The target was a phosphate ABC transporter substrate-binding protein from unclassified Gammaproteobacteria, possibly a single domain of it.

Target sequence: MLSMLFMMSVFSVVLAEPDEEDTFYIIVNKNNSIETITIGQLSRVFTKKTKKFDNGVAALPIAQRASRSVTQLFNLRVLKKNAKQLKYYWSRKMFSGSSKPPKALSSDMEVEKFVASLQNAIGYVSQLPTSTQVKVLTVEP

Starting minibinder: ENEFKRRLRSIAEYLRDQGGDVLEDFREILKKFRDKIKDPEDRKAAKEVLEEEEEKEEEEEEE

In silico complex, binder last:
Amino acid sequence: MLSMLFMMSVFSVVLAEPDEEDTFYIIVNKNNSIETITIGQLSRVFTKKTKKFDNGVAALPIAQRASRSVTQLFNLRVLKKNAKQLKYYWSRKMFSGSSKPPKALSSDMEVEKFVASLQNAIGYVSQLPTSTQVKVLTVEP
Amino acid sequence: ENEFKRRLRSIAEYLRDQGGDVLEDFREILKKFRDKIKDPEDRKAAKEVLEEEEEKEEEEEEE
């Protein structure tokens, strides 16, 4: 009995490495005046229910391709939509002519470059950005 | 070009880019409703988009 408990504890200790957070980072241009954003505002911007941040500044959402893990995580956590629901959402918006999906880029680096070049852009990435021309927003519930 | 046609094409291209699982539902909806569209130009546009999609579907199978 003691040997089994000790082996289970040793197993747990051996596997206890610092884990990478299963998360994403919201980035904007360094010169953008916002510092925080709520999940609700983020959802409204990325579903294009609004074209502005709460402070009235224009918001240009930049997504990543659907095949990327970070995109799937963002859609689940922020948009609260599975892939099929999101496809129907955008199909309805495009059919009515009211909006179309955000531009989807193929990597964190492409999103960083795009956000660095446009003051009103907002995107998400899987790792902390390396560019000094972008900043990470504090995301509030 | 007809704006309705542009929207239908944009939807098909979006759904194709997303992996195609909803694209077939879109094609089926279009087949069921094309003859019920009252505006003649829009009805023609729906028929043309459906024909384009049927050609692409055949090409995908031929690979």
């Amino acid at each position: 009995m003691l040997s089994m408990l000790f082996m289970m504890s040793v197993f747990s200790v051996v596997l206890a490495e610092p884990d990478e957070e299963d998360t994403f980072y919201i980035i904007v241009n360094k010169n953008n005046s916002i510092e925080t954003i709520t999940i609700g505002q983020l959802s409204r911007v990325f579903t294009k229910k609004t074209k502005k941040f709460d402070n009235g500044v224009a918001a240009l959402p930049i997504a990543q391709r659907a095949s990327r893990s970070v995109t799937q995580l963002f859609n689940l956590r922020v948009l609260k939509k599975n892939a099929k629901q999101l496809k129907y959402y955008w199909s309805r918006k495009m059919f009515s002519g009211s909006s179309k999906p955000p531009k989807a880029l193929s990597s964190d680096m492409e999103v960083e470059k795009f956000v660095a070049s446009l003051q009103n852009a907002i995107g998400y990435v899987s790792q902390l950005p390396t560019s000094t021309q972008v900043k990470v927003l504090t995301v509030e519930p | 070009e007809n704006e309705f046609k542009r929207r239908l094409r944009s939807i098909a291209e979006y759904l194709r880019d997303q992996g195609g699982d909803v694209l077939e539902d879109f094609r089926e909806i279009l087949k069921k409703f094309r003859d019920k569209i009252k505006d003649p130009e829009d009805r023609k546009a729906a028929k043309e988009v459906l024909e384009e999609e049927e050609e692409k579907e055949e090409e995908e199978e031929e690979e």

Every structure and outcome here was predicted by computation, and none has been tested experimentally.

We begin with R7Y/L15V, both in the binder's first helix. Arg7 hydrogen-bonded to the backbone of target Phe95 and Ser96 and rested on Gly97, while Leu15 lay against target Lys87. With these changes, the binder likely ranked far below its parent, the starting design. The mutant could not be placed reliably on the target. Tyrosine lacks arginine's array of hydrogen-bond donors, and valine is shorter than leucine, so either could have been responsible.

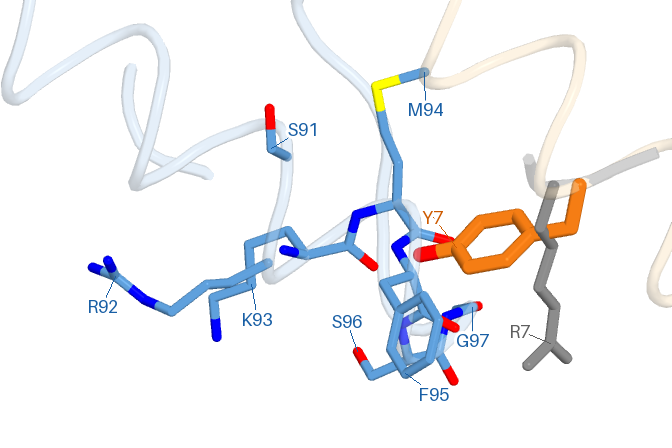
R7Y overlaid on the parent's pose near target Phe95, Ser96 and Gly97, with the old side chain gray, the new one orange and target residues blue. These views use one predicted model apiece and draw its polar contacts as dashes; some don't hold up in repeat predictions, and the text doesn't count them.

Next came Q18Y. The binder's Gln18, at the end of that helix, touched target Lys87 and made a backbone hydrogen bond with it. Against the target, Q18Y was predicted to make for a far worse binder. No dependable binding arrangement emerged. Since this change stood alone, we can infer that a bulky, rigid ring fitted poorly here.

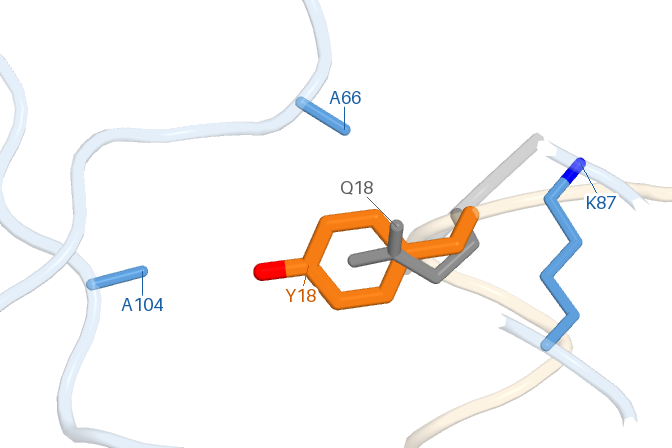
Q18Y overlaid on the parent's pose, with target Ala66, Lys87 and Ala104.

In S10M/Y14T, the binder gave up Ser10, which only grazed target Met94, and Tyr14, which lay across target Lys87, Trp90, Met94 and Pro101. The verdict: probably a far worse binder. Its position on the target became uncertain. Threonine cannot cover the surface that an aromatic ring does, which is the likelier explanation, though Met10 may have contributed.

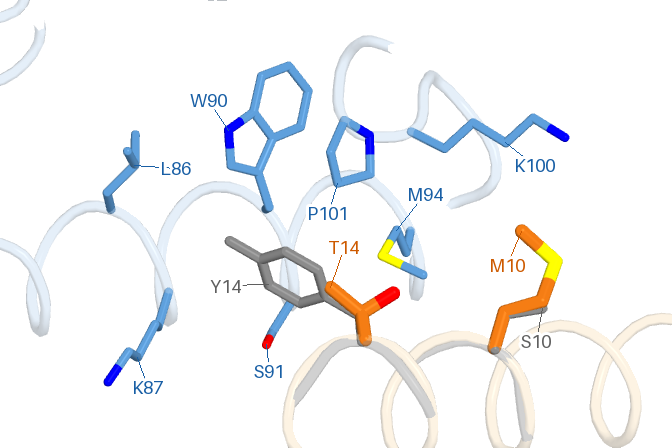
S10M/Y14T overlaid on the parent's pose, near target Lys87, Trp90, Met94 and Pro101.

F4I/R7K/I11Q altered one face of the first helix. Binder Phe4 rested on target Phe95, Arg7 bonded to the target backbone nearby, and Ile11 sat against target Ser91, Met94 and Phe95. This mutant likely ranked far below the parent and had no well-defined placement. Glutamine put a polar amide against a greasy patch, lysine offered fewer donors, and isoleucine removed a ring. Any of these could have hurt.

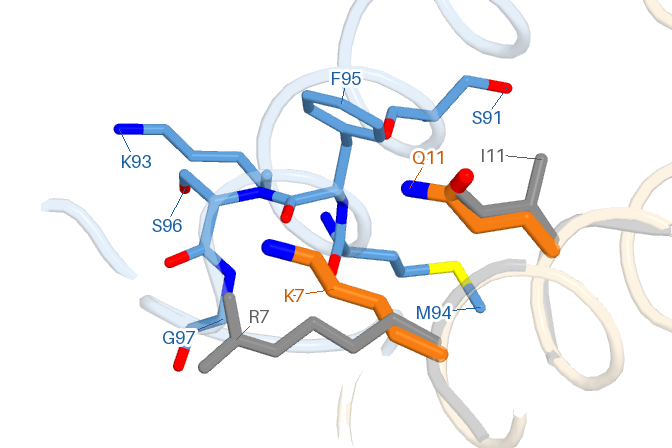
I11Q and R7K overlaid on the parent's pose, near target Ser91, Met94, Phe95 and Ser96.

F4I/S10D/Y14L revisited the binder's Phe4 on target Phe95, Ser10 at the edge of target Met94, and Tyr14 on the patch around target Trp90. The prediction was for a far worse binder, with no clear way of docking. Leucine kept position 14 hydrophobic, so a flat ring may matter there, but the loss of Phe4 and the added charge confounded that reading.

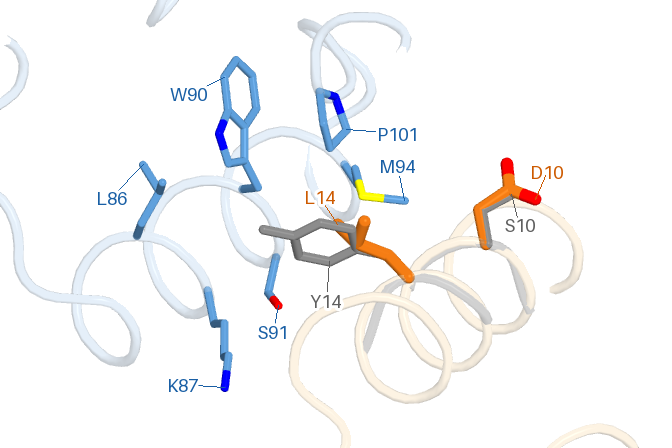
Y14L and S10D overlaid on the parent's pose, near target Lys87, Trp90, Met94 and Pro101.

Then came S10W/I11V/L15P. Binder Ser10 skimmed target Met94, Ile11 contacted target Ser91, Met94 and Phe95, and Leu15 leaned on target Lys87. This was probably a far worse binder, and its placement was unresolved. Proline cannot donate the backbone hydrogen bond a helix needs, making it a natural suspect, although the larger Trp10 and smaller Val11 came with it.

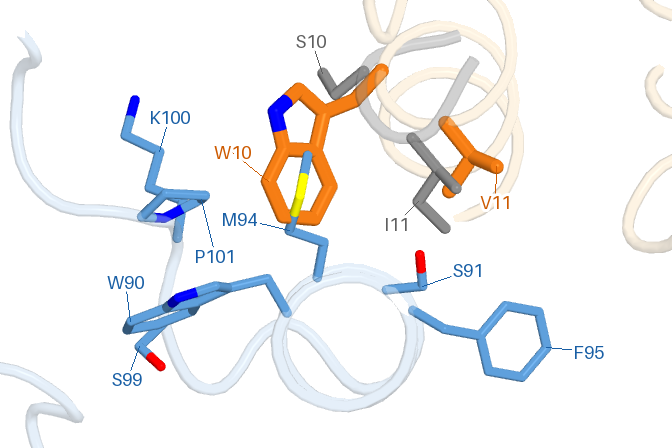
I11V and S10W overlaid on the parent's pose, near target Trp90, Ser91, Met94 and Phe95.

F4Y added a hydroxyl to the binder ring resting on target Phe95. With F4Y, the binder likely ranked alongside the parent. Tyr4 kept the same contact, suggesting that the ring did the work and the hydroxyl was merely tolerated. The starting design remained the parent.

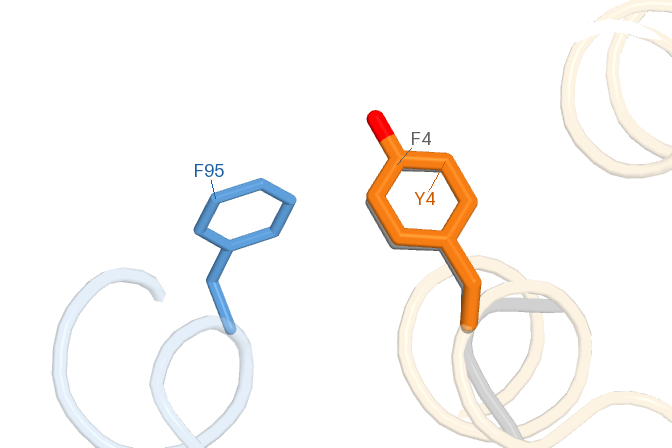
F4Y beside target Phe95.

L8I/Q18R changed binder Leu8, another neighbor of target Phe95, and Gln18, which touched and hydrogen-bonded to target Lys87. The pair was predicted to make for a worse binder, and no trustworthy arrangement was found. Arginine brought bulk and positive charge near a lysine, while isoleucine moved a branch closer to the helix backbone. Either might have disturbed the fit.

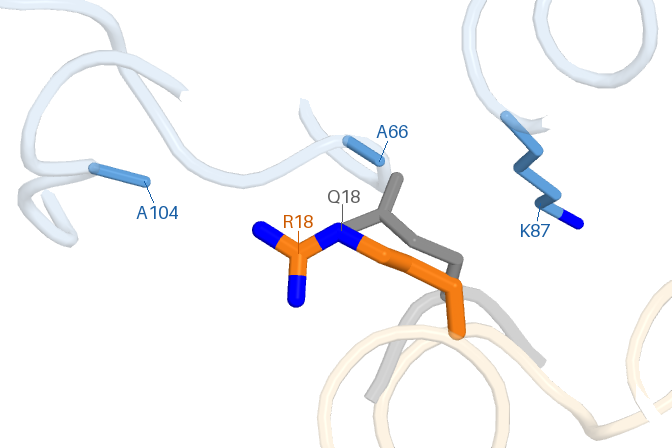
Q18R with target Ala66, Lys87 and Ala104.

Q18N/G20Y shortened the binder's Gln18, the partner of target Lys87, and replaced Gly20, a loop residue with no lasting target contact. The result was probably a better binder, and it became the parent.

The binder shifted on the target. Asn18 now touched target Ala66 and hydrogen-bonded to its backbone, while Tyr20 lay against target Ala66 and Lys87. Binder Asp17 gained a backbone hydrogen bond to target Arg65, Arg7 reached target Ser96, and Asp25 met target Lys87. In exchange, binder Asp21 lost its salt bridge to Lys87, and Ile11 and Val22 left target Ser91 and Lys84, respectively. Engaging the target's Arg65–Ala66 loop plausibly outweighed those losses, though neither change can take sole credit.

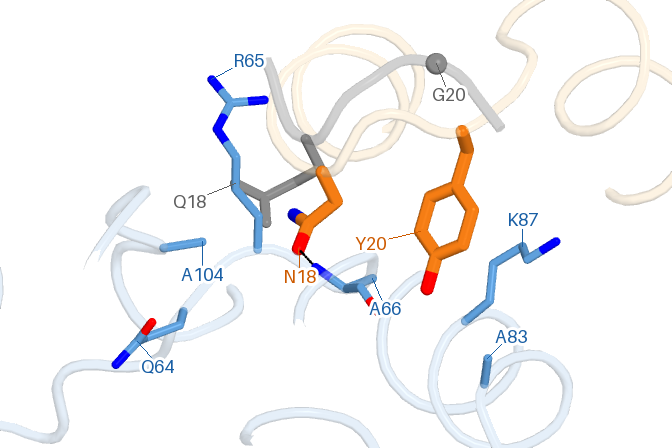
Q18N/G20Y with the old binder overlaid on the new pose, near target Arg65, Ala66 and Lys87.

I11V/E28D/F33Y reached into the second helix. Binder Ile11 touched target Met94 and Phe95, Glu28 formed a salt bridge with target Lys84, and Phe33 nestled among target Tyr88, Ser91, Arg92 and Phe95. With these changes, the binder likely ranked below the parent. Val11 and binder Ile37 both lost Phe95, and Asp28 gave up its bridge and only brushed Tyr88. Tyr33 kept Arg92 and Phe95 and hydrogen-bonded to the Tyr88 backbone, and binder Arg7 and Ile29 gained contacts. Those gains apparently could not repay the losses, which may reflect the shorter side chains.

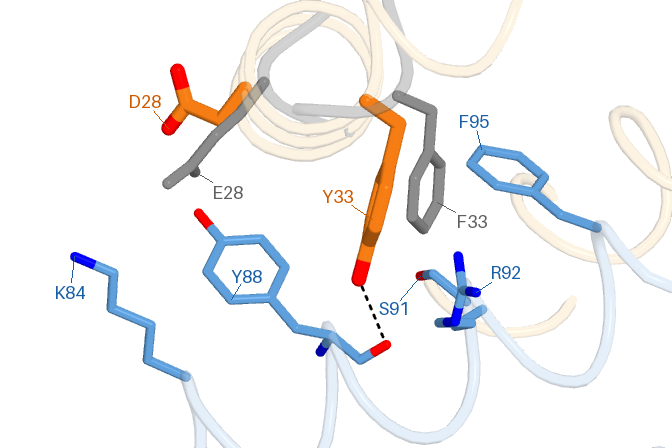
F33Y and E28D with target Lys84, Tyr88, Arg92 and Phe95.

D17W replaced a first-helix aspartate whose contact was a backbone hydrogen bond to target Arg65. Against the target, D17W was predicted to make for a better binder, and it was carried forward. Trp17 kept that bond, lay against Arg65, and hydrogen-bonded to the backbone of target Ala104. An indole offers both a broad face for an arginine to rest on and an NH donor, which probably explains the gain.

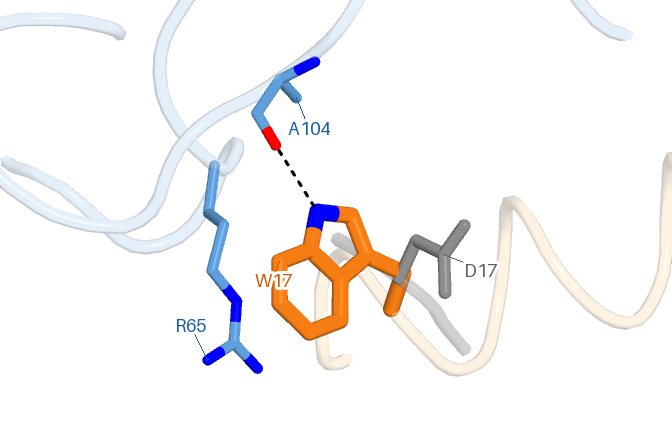
D17W with target Arg65 and Ala104.

W17V then exchanged that binder tryptophan, with its hold on target Arg65 and Ala104, for a small branched residue. The verdict: probably a worse binder. Val17 scarcely reached Arg65, and the hydrogen bonds disappeared. Hydrophobicity alone seemed insufficient without the indole's size and donor.

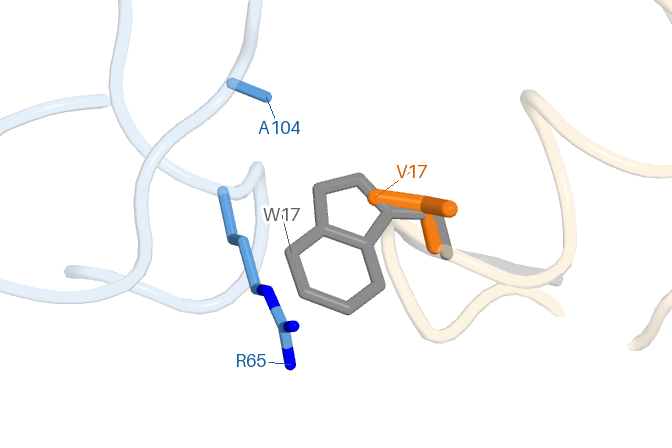
W17V with target Arg65 and Ala104.

W17D/N18Q/D25E restored two original residues and lengthened an acid. Binder Trp17 engaged target Arg65 and Ala104, Asn18 bonded to target Ala66, and Asp25 formed a salt bridge with target Lys87. This mutant likely ranked below the parent. Gln18 and Glu25 preserved their predecessors' contacts, but Asp17 kept only the backbone bond to Arg65, and binder Glu28 lost a hydrogen bond to target Tyr88. Losing the indole was the most plausible cause.

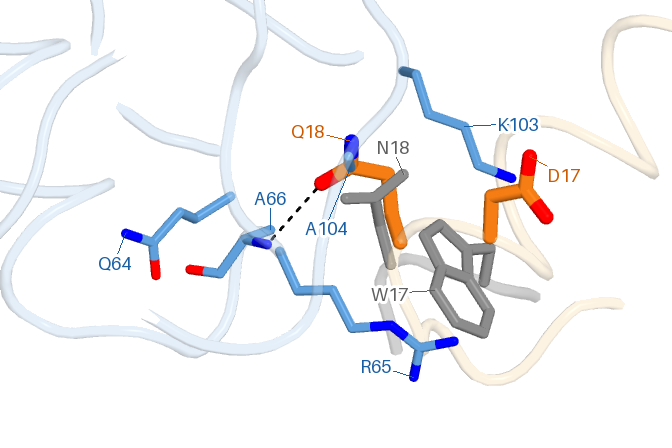
N18Q and W17D with target Arg65, Ala66 and Ala104.

V22P/K31E/K36E changed the binder's loop and second helix. Val22 and Lys31 had no persistent target contacts, and Lys36 just grazed target Phe95. Together the changes were predicted to make for a better binder, which became the parent.

Glu36 formed a salt bridge with target Arg92 and settled against Phe95, while Pro22 and Glu31 stayed clear of the target. Binder Asn18 gained a backbone-to-backbone hydrogen bond with target Ser67, Tyr20 bonded to the backbone of target Ala83, and Glu28 paired with target Lys87. Reversing the charge near Arg92 was an appealing explanation, but proline may also have stiffened the loop, and no change was tested alone.

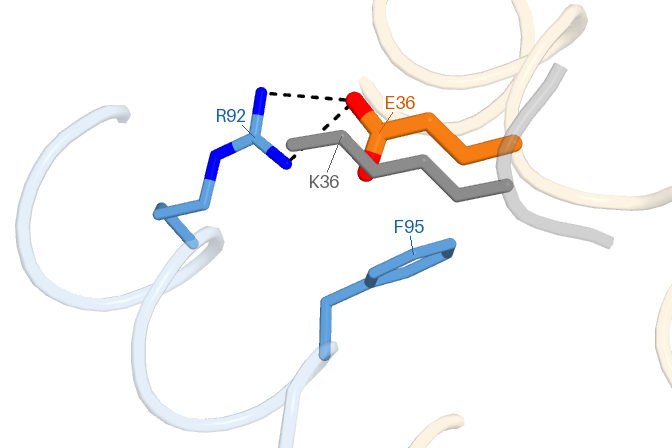
K36E with target Arg92 and Phe95.

R9K/E13S/E57N altered binder Arg9 and Glu13 in the first helix and Glu57 in the third, none in regular contact with the target. These were probably neutral changes, and the parent was retained. The replacements also stayed off the interface, presumably leaving them little to affect.

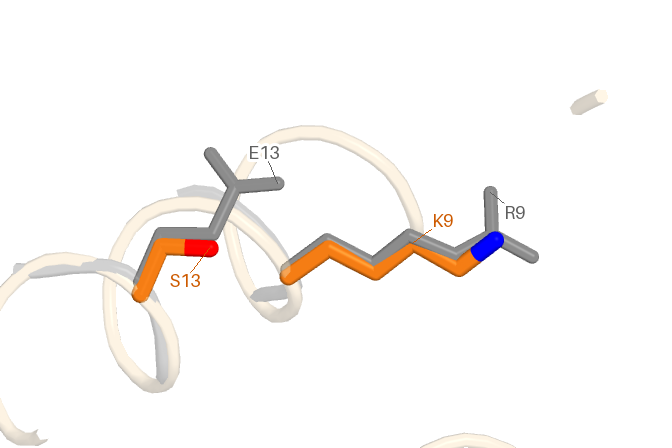
R9K and E13S, with no target residue close enough to draw.

N2S/S10N changed binder Asn2, which had no stable target contact, and Ser10, at the fringe of target Met94. With this pair, the binder likely ranked level with the parent, which stayed in place. Ser2 made no lasting contact, and Asn10 only skimmed Met94. This edge apparently accepted either small polar residue.

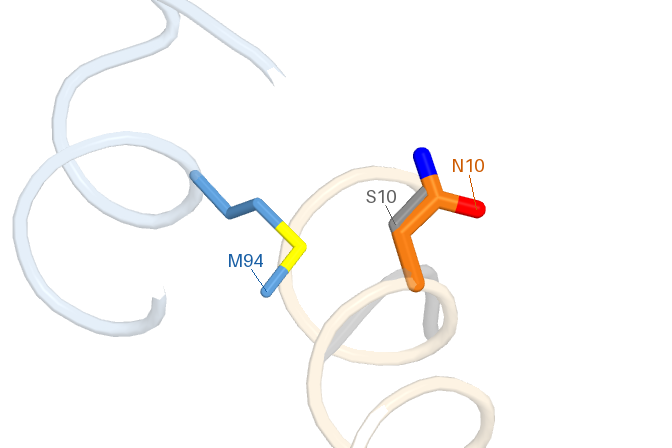
S10N beside target Met94.

E36K/I37V changed binder Glu36, which paired with target Arg92 and touched Phe95, and the following loop residue Ile37, also on Phe95. The prediction was for a worse binder. Both replacements still touched Phe95, but Lys36 put a positive charge close to Arg92, and binder Arg7 lost its hydrogen bond to the target Ser96 backbone. Repulsion in place of attraction was a likely cause, though the smaller valine may have added to it.

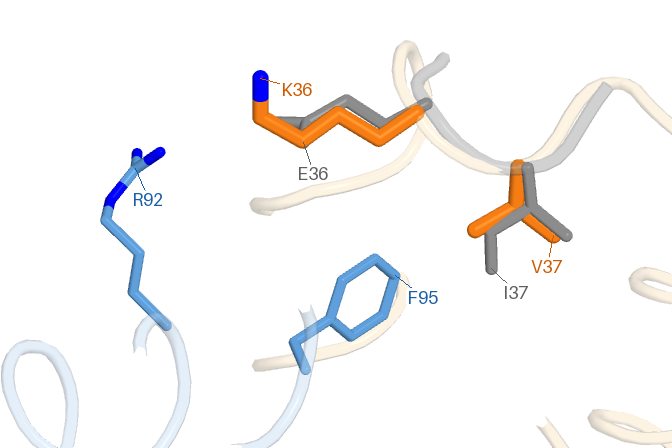
E36K/I37V with target Arg92 and Phe95.

F33L/E36R replaced binder Phe33, which lay against target Ser91, Arg92 and Phe95, and Glu36, the salt-bridge partner of Arg92. This was probably a worse binder. Leu33 touched target Tyr88 and Phe95 but left Ser91 and Arg92, and Arg36 kept only Phe95. Farther away, binder Asn18 lost its bond to target Ser67, and Glu28 its bridge to target Lys87. The result again fitted a preference for an acid at position 36, although the missing ring could also account for it.

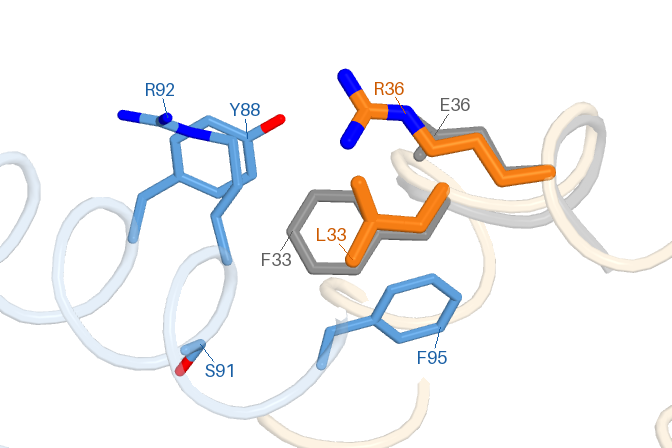
F33L/E36R with target Tyr88, Ser91, Arg92 and Phe95.

S10N/E13S/E63Q changed binder Ser10, which brushed target Met94, along with Glu13 and the terminal Glu63, neither of which held the target. The mutant likely ranked alongside the parent and was not kept. Asn10 remained marginal and the other replacements stayed off the interface, consistent with tolerant positions.

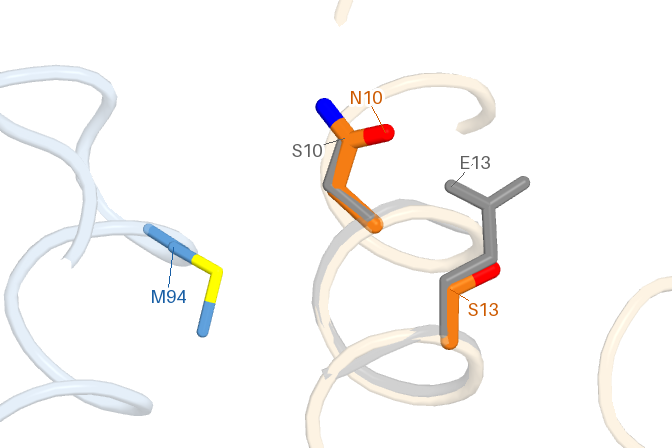
S10N and E13S, with target Met94.

The best design overall therefore carried D17W/Q18N/G20Y/V22P/K31E/K36E. It was predicted to bind far better than the starting design, with a confidently modelled interface.

Final sequence: ENEFKRRLRSIAEYLRWNGYDPLEDFREILEKFRDEIKDPEDRKAAKEVLEEEEEKEEEEEEE

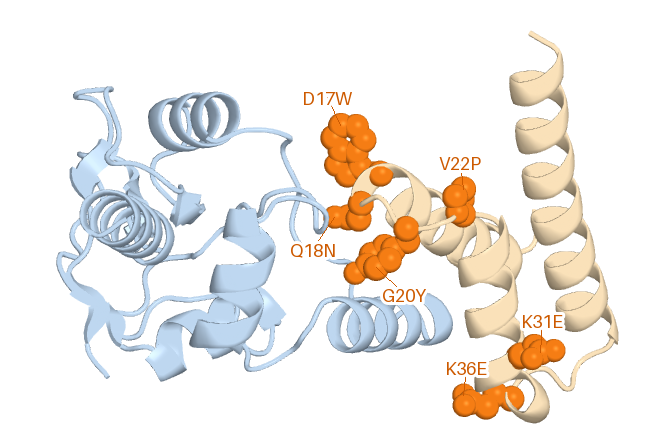
The final complex, with the target pale blue, the binder pale orange and side chains that differ from the start shown as orange spheres.

So what did this target want? The predictions favored hydrophobic cover for its Met94 and Phe95, supplied by Phe or Tyr at binder position 4, with Leu8, Ile11, Phe33 and Ile37. They favored keeping binder Arg7 to hydrogen-bond to the neighboring backbone, and Tyr14 and Leu15 to cover the stretch around target Lys87 and Trp90, although most of these residues were changed only in combination.

At the target's Arg65–Ser67 loop, the clearest preference was for tryptophan at binder position 17, accompanied by a modest amide at 18 and tyrosine at 20. The favored design also matched target bases with binder acids: Asp25 and Glu28 at Lys87, and Glu36 at Arg92. Binder positions 2, 9, 10, 13, 57 and 63 accepted the polar replacements in the neutral mutants.

The predictions argued against a bulky residue at binder position 18 and a small one at 17. More tentatively, they argued against positive charge at 36, proline within the first helix, and trimming the rings and hydrophobic side chains that cover the target's helix.